Q: The target is a bacterial fibronectin type-III domain-containing protein, or one domain of it: MAVSFGVFGTDTMDKIGVYSLRIESEIAPNKWIEEFTVYGSSDPDTFYAMDTIQHGGDFYFDGMPGVKYRAVMVAYAKNASGYEYSKEMACTGRYCE

The starting design is a 64-residue minibinder: MKSAEEIKEVYSYIISTIKNLMEKHKNDPEVVAELKKSLKEVKKKKRGARPHYFILFIILFIKN

This is the structural model for those sequences.
Amino acid sequence: MAVSFGVFGTDTMDKIGVYSLRIESEIAPNKWIEEFTVYGSSDPDTFYAMDTIQHGGDFYFDGMPGVKYRAVMVAYAKNASGYEYSKEMACTGRYCE
Amino acid sequence: MKSAEEIKEVYSYIISTIKNLMEKHKNDPEVVAELKKSLKEVKKKKRGARPHYFILFIILFIKN
């Protein structure tokens, strides 16, 4: 499976991208458990871009067929004036094929 | 700090990006459905947004 992400700044940022990405599985209707969390610092080339207004990419992971997964992201952006961490954002869940 | 007009241009760029992703993934109805949801949200924000924050918008979806 892959998670596709995009983060857009208000202006050109010194650093912009994904602070954290949590992969969750649905074990019962509307009951999600954490499988793992990856931090942007563990793979900066994938999760961050420098001196730009936006960054996007894909994160690949092996799912179990028939299990429903979602991603929960915290984005990050900084410039000379300051920084921001986004609220957690979850995508719609999807069954692994 | 960008002006209101400059921010509307960034929103137009985000809308174009979402539409391009919808075309790229046109054979994946679950991805298209998620991107349609994102498109509605960004158009809503464009209508009156003057953000005080650094992060304007986020795209997130999962695919096989």

Where do they meet?

A: The binder's strand, residues 55 to 63, pairs backbone to backbone with the target's Ala2, Ser4, Gly6 and Phe8. Binder Ile58, Leu60 and Ile62 face a largely hydrophobic surface that includes target Val3, Phe5, Met73 and Cys91. The binder's first helix lies over target Phe8 and Thr10, and its second reaches target Thr92 and Arg94. All structures and outcomes here are computed predictions, judged at the interface, rather than measurements. Each round makes swaps in the parent sequence, meaning the best binder so far.

Q: Is the effect of Ile59Leu + Phe61Ile on affinity positive, negative, or null?

A: Negative, as predicted. Both positions keep their backbone pairing, but Leu59 shifts from target Phe8 to Gly6, and Ile61 loses the packing that the aromatic ring makes against target Ser4. Poorer coverage of the target strand may be the cost, though the swaps cannot be judged separately.

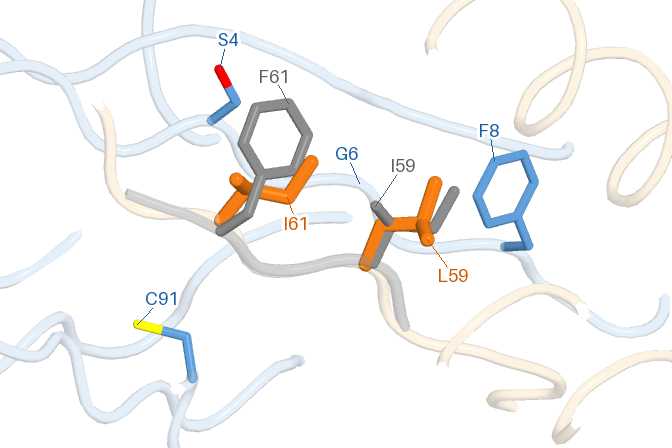
Ile59Leu + Phe61Ile, with old side chains gray and new ones orange, beside target Ser4, Gly6 and Phe8 in blue. The close-ups each come from a single predicted structure, whose polar contacts are dashed; the text counts only contacts that most of the models share.

Q: Does Glu30Thr + Asn64Leu bring about stronger binding than the parent sequence?

A: No, predicted binding weakens. Thr30 still touches target Arg94 but cannot form glutamate's salt bridge. Leu64 rests against target Met1, Arg94 and Glu97, giving up asparagine's hydrogen bonds to the backbone of target Tyr95 and Glu97. The new packing apparently fails to make up for the lost polar contacts.

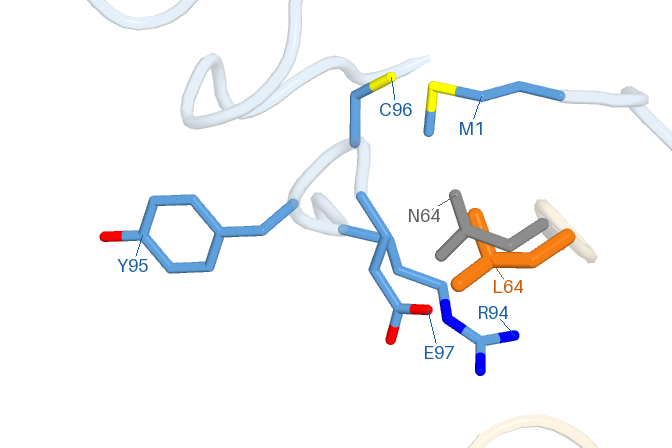
Asn64Leu among target Met1, Arg94, Tyr95 and Glu97.

Q: Can Glu30Asp + Ile59Asn be regarded as beneficial for engaging the target?

A: No, it is predicted to be strongly detrimental. Asp30 preserves the salt bridge to target Arg94, whereas Asn59 loses isoleucine's contact with target Phe8. A polar amide suits that aromatic neighbour poorly, and asparagine favors strands less, making it the likelier culprit, though unproven.

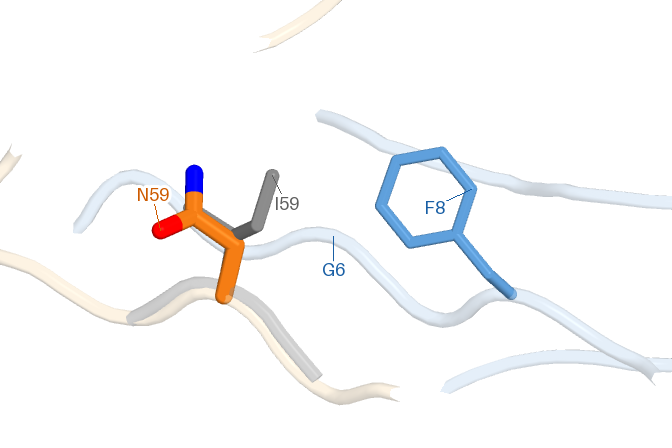
Ile59Asn beside target Gly6 and Phe8.

Q: True or false: Pro51Gln + Phe57Met + Ile62Tyr would boost affinity.

A: False; computed affinity falls sharply. Ile62 nestles among target Met1, Val3, Phe61, Tyr69, Cys91 and Arg94, of which Tyr62 retains only Met1. Met57 pairs with target Gly6 instead of Phe8, and Gln51, in the loop, just grazes target Thr10. Tyrosine may be too bulky for the pocket, displacing the strand.

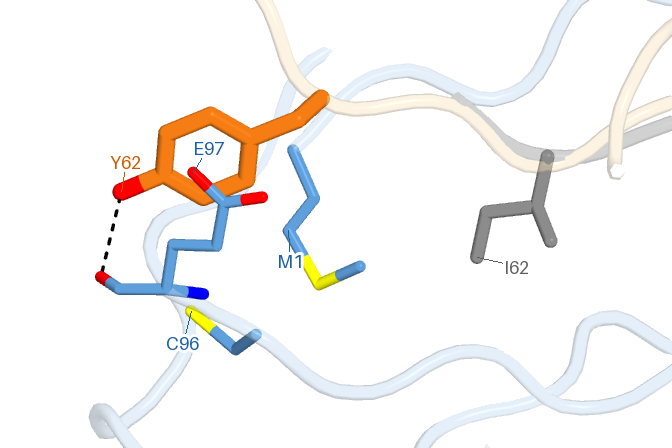
Ile62Tyr near target Met1, Cys96 and Glu97, with the old binder laid onto the new pose.

Q: Is Thr17Asn + Phe57Trp an improvement over the parent sequence?

A: No, it is predicted to be on par. In the first helix, Asn17 touches target Phe8 as threonine does. Trp57 keeps its backbone bond to that residue and adds packing against it, with no evident benefit.

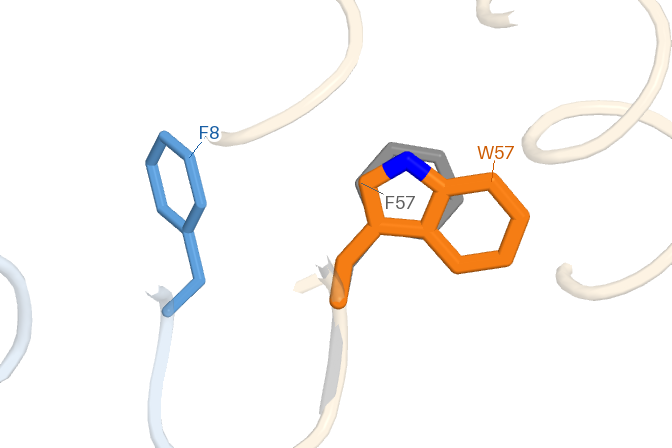
Phe57Trp beside target Phe8.

Q: Is the effect of Leu56His + Phe57Ile positive, negative, or null?

A: The modelled effect is negative. Strand pairing holds, His56 adds contact with target Gly9, and Ile57 leans on target Phe8. However, binder Lys2 and Ile7 lose their packing against target Thr10, so the local gains may come at the first helix's expense.

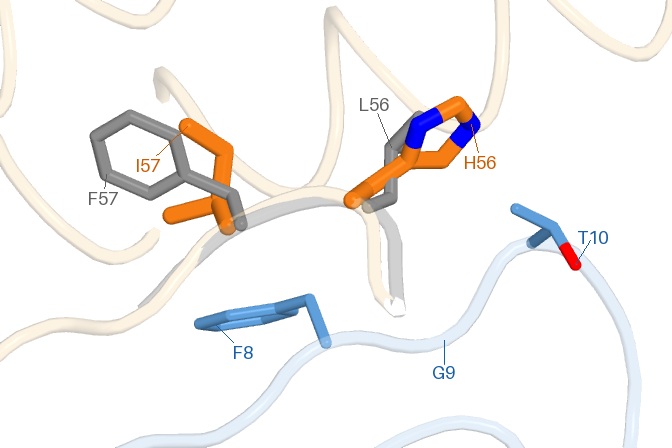
Leu56His + Phe57Ile along target Phe8, Gly9 and Thr10.

Q: Does Glu34Lys + Phe61Val strengthen binding?

A: No, binding is expected to weaken greatly. Lys34 reverses a charge on the second helix and, while still hydrogen-bonding to target Thr92, loses glutamate's bond to that residue's backbone. Binder Lys37 also lets go of Thr92, and the small Val61 no longer packs against target Ser4. Either swap could be responsible.

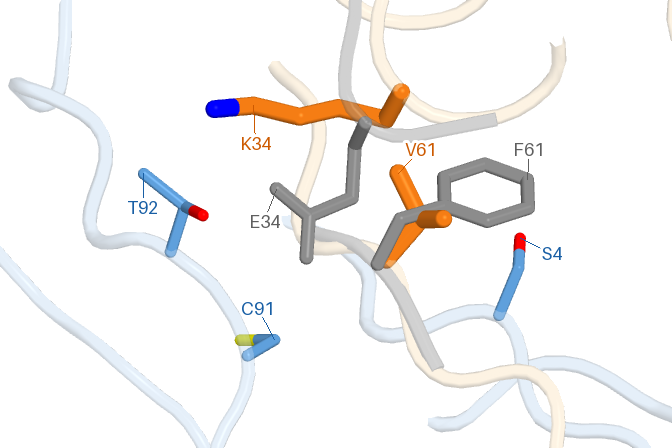
Glu34Lys + Phe61Val near target Ser4, Cys91 and Thr92.

Q: Can Tyr53Phe + Ile59Val + Leu60Phe be considered beneficial?

A: No, it is inconsequential in the predictions. Phe53 loses tyrosine's contact with target Glu84, and Val59 trades target Phe8 for Gly6. Phe60 keeps leucine's partners and adds target Val3, which binder Ile62 gives up. These conservative swaps may be individually harmless or may offset one another.

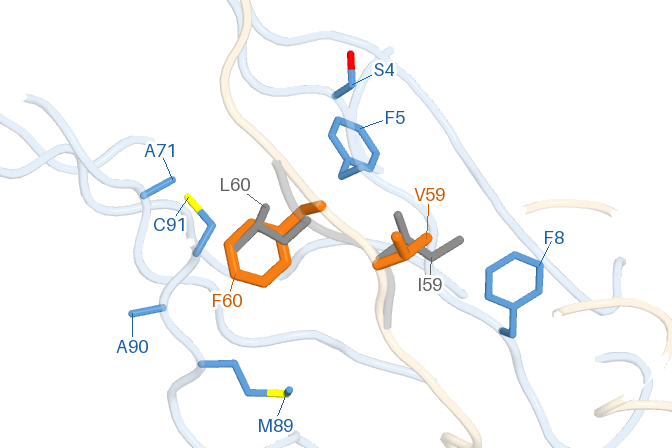
Ile59Val + Leu60Phe among target Phe5, Phe8, Ala71, Met89 and Cys91.

Q: True or false: Glu34His + Ile59Tyr + Phe61Gln would raise affinity.

A: False; predicted affinity drops steeply. His34 lacks glutamate's hydrogen bonds to target Thr92, Tyr59 turns from target Phe8 toward Ser4 and Phe5, and Gln61 retains only its backbone pairing. The first helix loses contacts too. Since the swapped strand residues remain paired, backbone bonds alone seem insufficient.

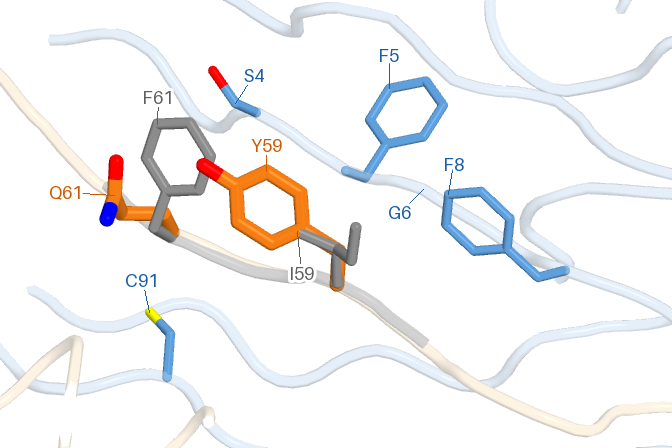
Ile59Tyr + Phe61Gln along target Ser4, Phe5, Gly6 and Phe8.

Q: Does Lys37Tyr + Leu60Met improve on the parent sequence?

A: No, modelled binding is on par, so the starting design remains the parent sequence. Tyr37 gives up lysine's hydrogen bond to target Thr92. Flexible Met60 occupies leucine's hydrophobic patch, gaining target Val3 while losing Phe5 and Met89. That patch appears to accept several nonpolar shapes.

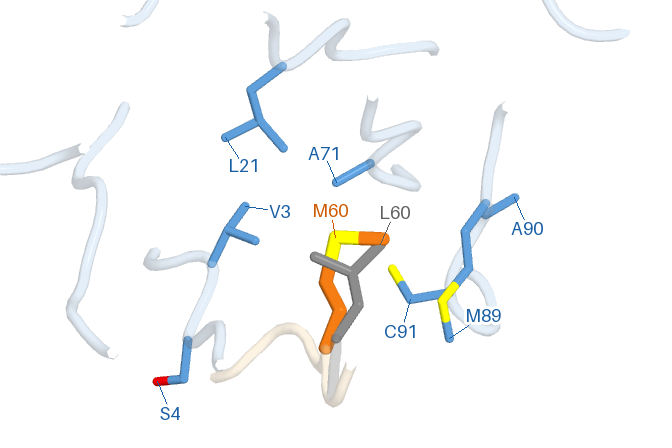
Leu60Met among target Val3, Ala71, Met89, Ala90 and Cys91.

Q: Is the effect of Glu30His + Phe61Trp on affinity positive, negative, or null?

A: Positive, by prediction, and this variant becomes the parent sequence. His30 loses the salt bridge but lies against both target Thr92 and Arg94, while Trp61 keeps an aromatic ring on target Ser4. Binder Glu34, Ile59 and Leu60 gain contacts with target Cys91, Gly6 and Val3, respectively. That suggests a snugger fit, with neither swap isolated as the cause.

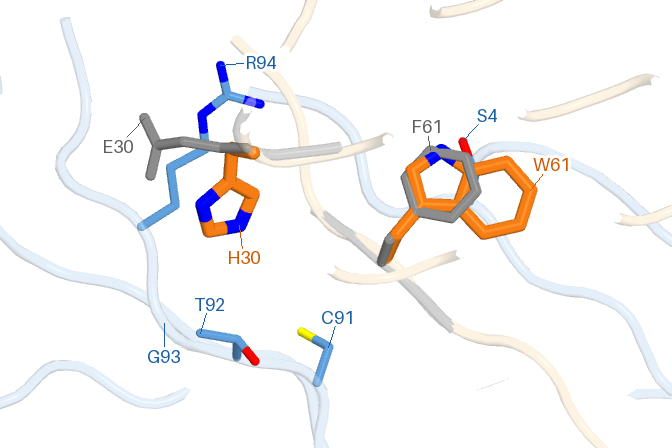
Glu30His + Phe61Trp near target Ser4, Cys91, Thr92 and Arg94.

Q: Does Val31Trp + Glu34Leu + Ile58Asn bring about stronger binding?

A: No, computed binding is far weaker. Trp31 reaches from the second helix to target Ser4, but nonpolar Leu34 cannot supply glutamate's hydrogen bonds to target Thr92. Asn58 keeps target Met73 while losing Ala75 and Met89. The chemistry is plausibly mismatched twice: grease near a polar partner, and an amide on a greasy patch.

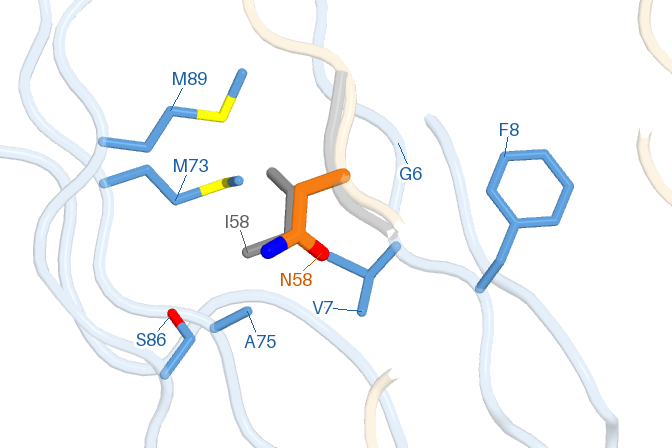
Ile58Asn among target Val7, Met73, Ala75 and Met89.

Q: Can His52Thr + Ile55Lys be regarded as beneficial?

A: Yes, it is predicted to be beneficial, and both swaps enter the parent sequence. Thr52 only brushes target Thr10, where histidine has no stable contact. Lys55 abandons isoleucine's packing around target Ala75 and Ala77 and bonds through its backbone to target Thr10, replacing binder Tyr53 and Phe54 in that role. Binder Leu56 takes over the two alanines and loses its pairing with target Phe8. This looks like a local shift in strand register, with no salt bridge from the lysine to explain the gain.

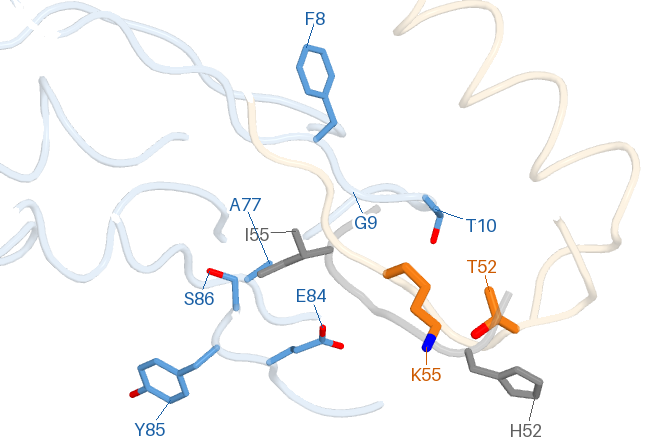
His52Thr + Ile55Lys near target Phe8, Thr10, Ala77 and Glu84.

Q: True or false: Val42Ala + Thr52His + Trp61Phe would boost affinity.

A: True, predicted affinity goes up, and all three carry forward. The restored His52 now hydrogen-bonds to and rests on target Thr10, perhaps because the rearranged loop brings it within reach. Phe61 contacts target Ser4 as tryptophan does. Position 42, in the second helix, has no lasting target contact before or after, so contacts do not explain any part it plays.

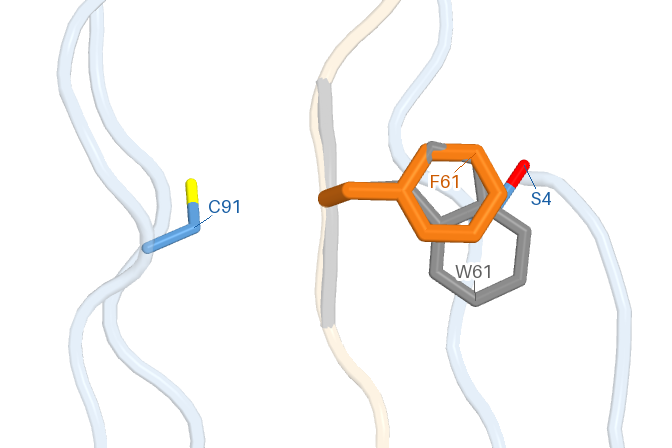
Trp61Phe beside target Ser4 and Cys91.

Q: Is Tyr11Phe + Phe54Tyr + Ile62Val an improvement over the parent sequence?

A: No, it is a predicted step backward. Phe11 loses tyrosine's contact with target Thr10. Tyr54 leaves the site that phenylalanine fills around target Met13, Asn79 and Tyr83, possibly because its hydroxyl fits badly. The shorter Val62 keeps only target Arg94 from isoleucine's pocket. Each small change removes packing, so any could contribute.

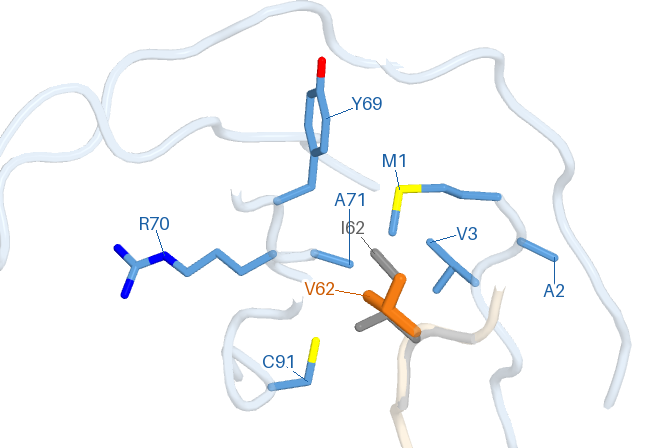
Ile62Val among target Met1, Val3, Tyr69 and Cys91.

Q: Is the effect of Val10Ile + His30Tyr + Ile58Val positive, negative, or null?

A: Null, as modelled, so the parent sequence stands. Ile10 touches target Thr10 as valine does. Tyr30 keeps histidine's packing and adds a hydrogen bond to the backbone of target Thr92, while the smaller Val58 loses target Ala75. Gain and loss may cancel, or both may be minor.

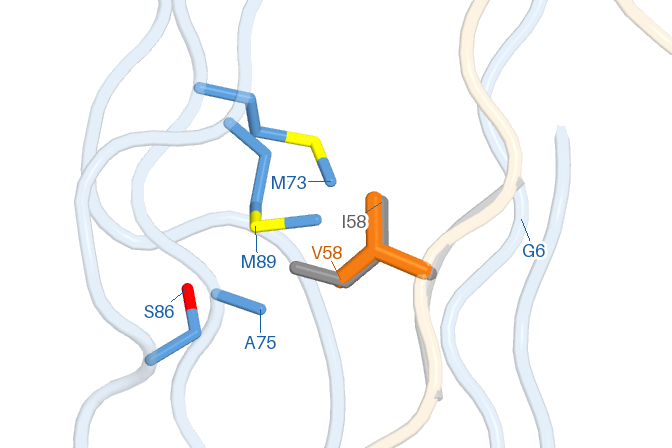
Ile58Val among target Met73, Ala75 and Met89.

Q: Which design ranks best overall?

A: The one carrying Glu30His + Val42Ala + Ile55Lys, which has a confidently modelled interface and is predicted to bind far better than the start: MKSAEEIKEVYSYIISTIKNLMEKHKNDPHVVAELKKSLKEAKKKKRGARPHYFKLFIILFIKN

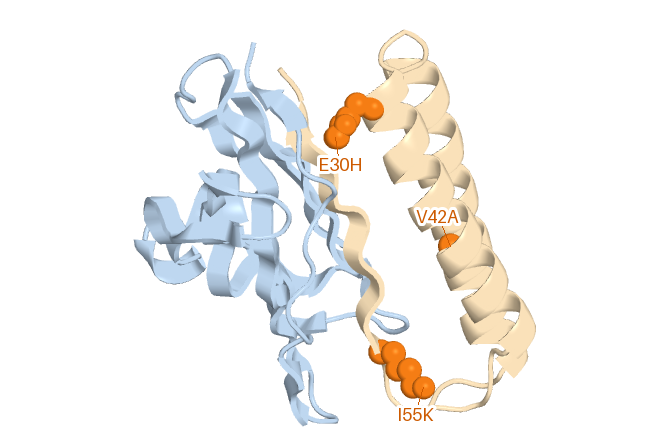
The whole complex, with the target pale blue, the binder pale orange and the side chains that differ from the start as orange spheres.

Q: What does this target want from a binder?

A: The predictions favor a strand paired along target Ala2 to Thr10 and backed by well-fitted hydrophobic side chains. Because swaps come in groups, individual preferences are inferences. On the binder, isoleucine suits position 62, where both larger tyrosine and smaller valine lose the pocket. Positions 58 and 59 favor isoleucine or valine, position 60 accepts leucine, phenylalanine or methionine, and position 61 favors an aromatic ring.

Around the strand, the predictions favor binder Phe54 against target Met13 and Tyr83, and the arrangement in which His52 and the Lys55 backbone hold target Thr10 while Leu56 covers target Ala75 and Ala77. The first helix covers target Phe8. On the second, Glu34 hydrogen-bonds to target Thr92, and histidine or tyrosine at position 30 serves without a salt bridge.

The variants predicted to fare worst put asparagine at binder position 58 or 59, replace Glu34, or put tyrosine at 62, and every variant lacking a ring at 61 falls behind. Those are the changes to avoid.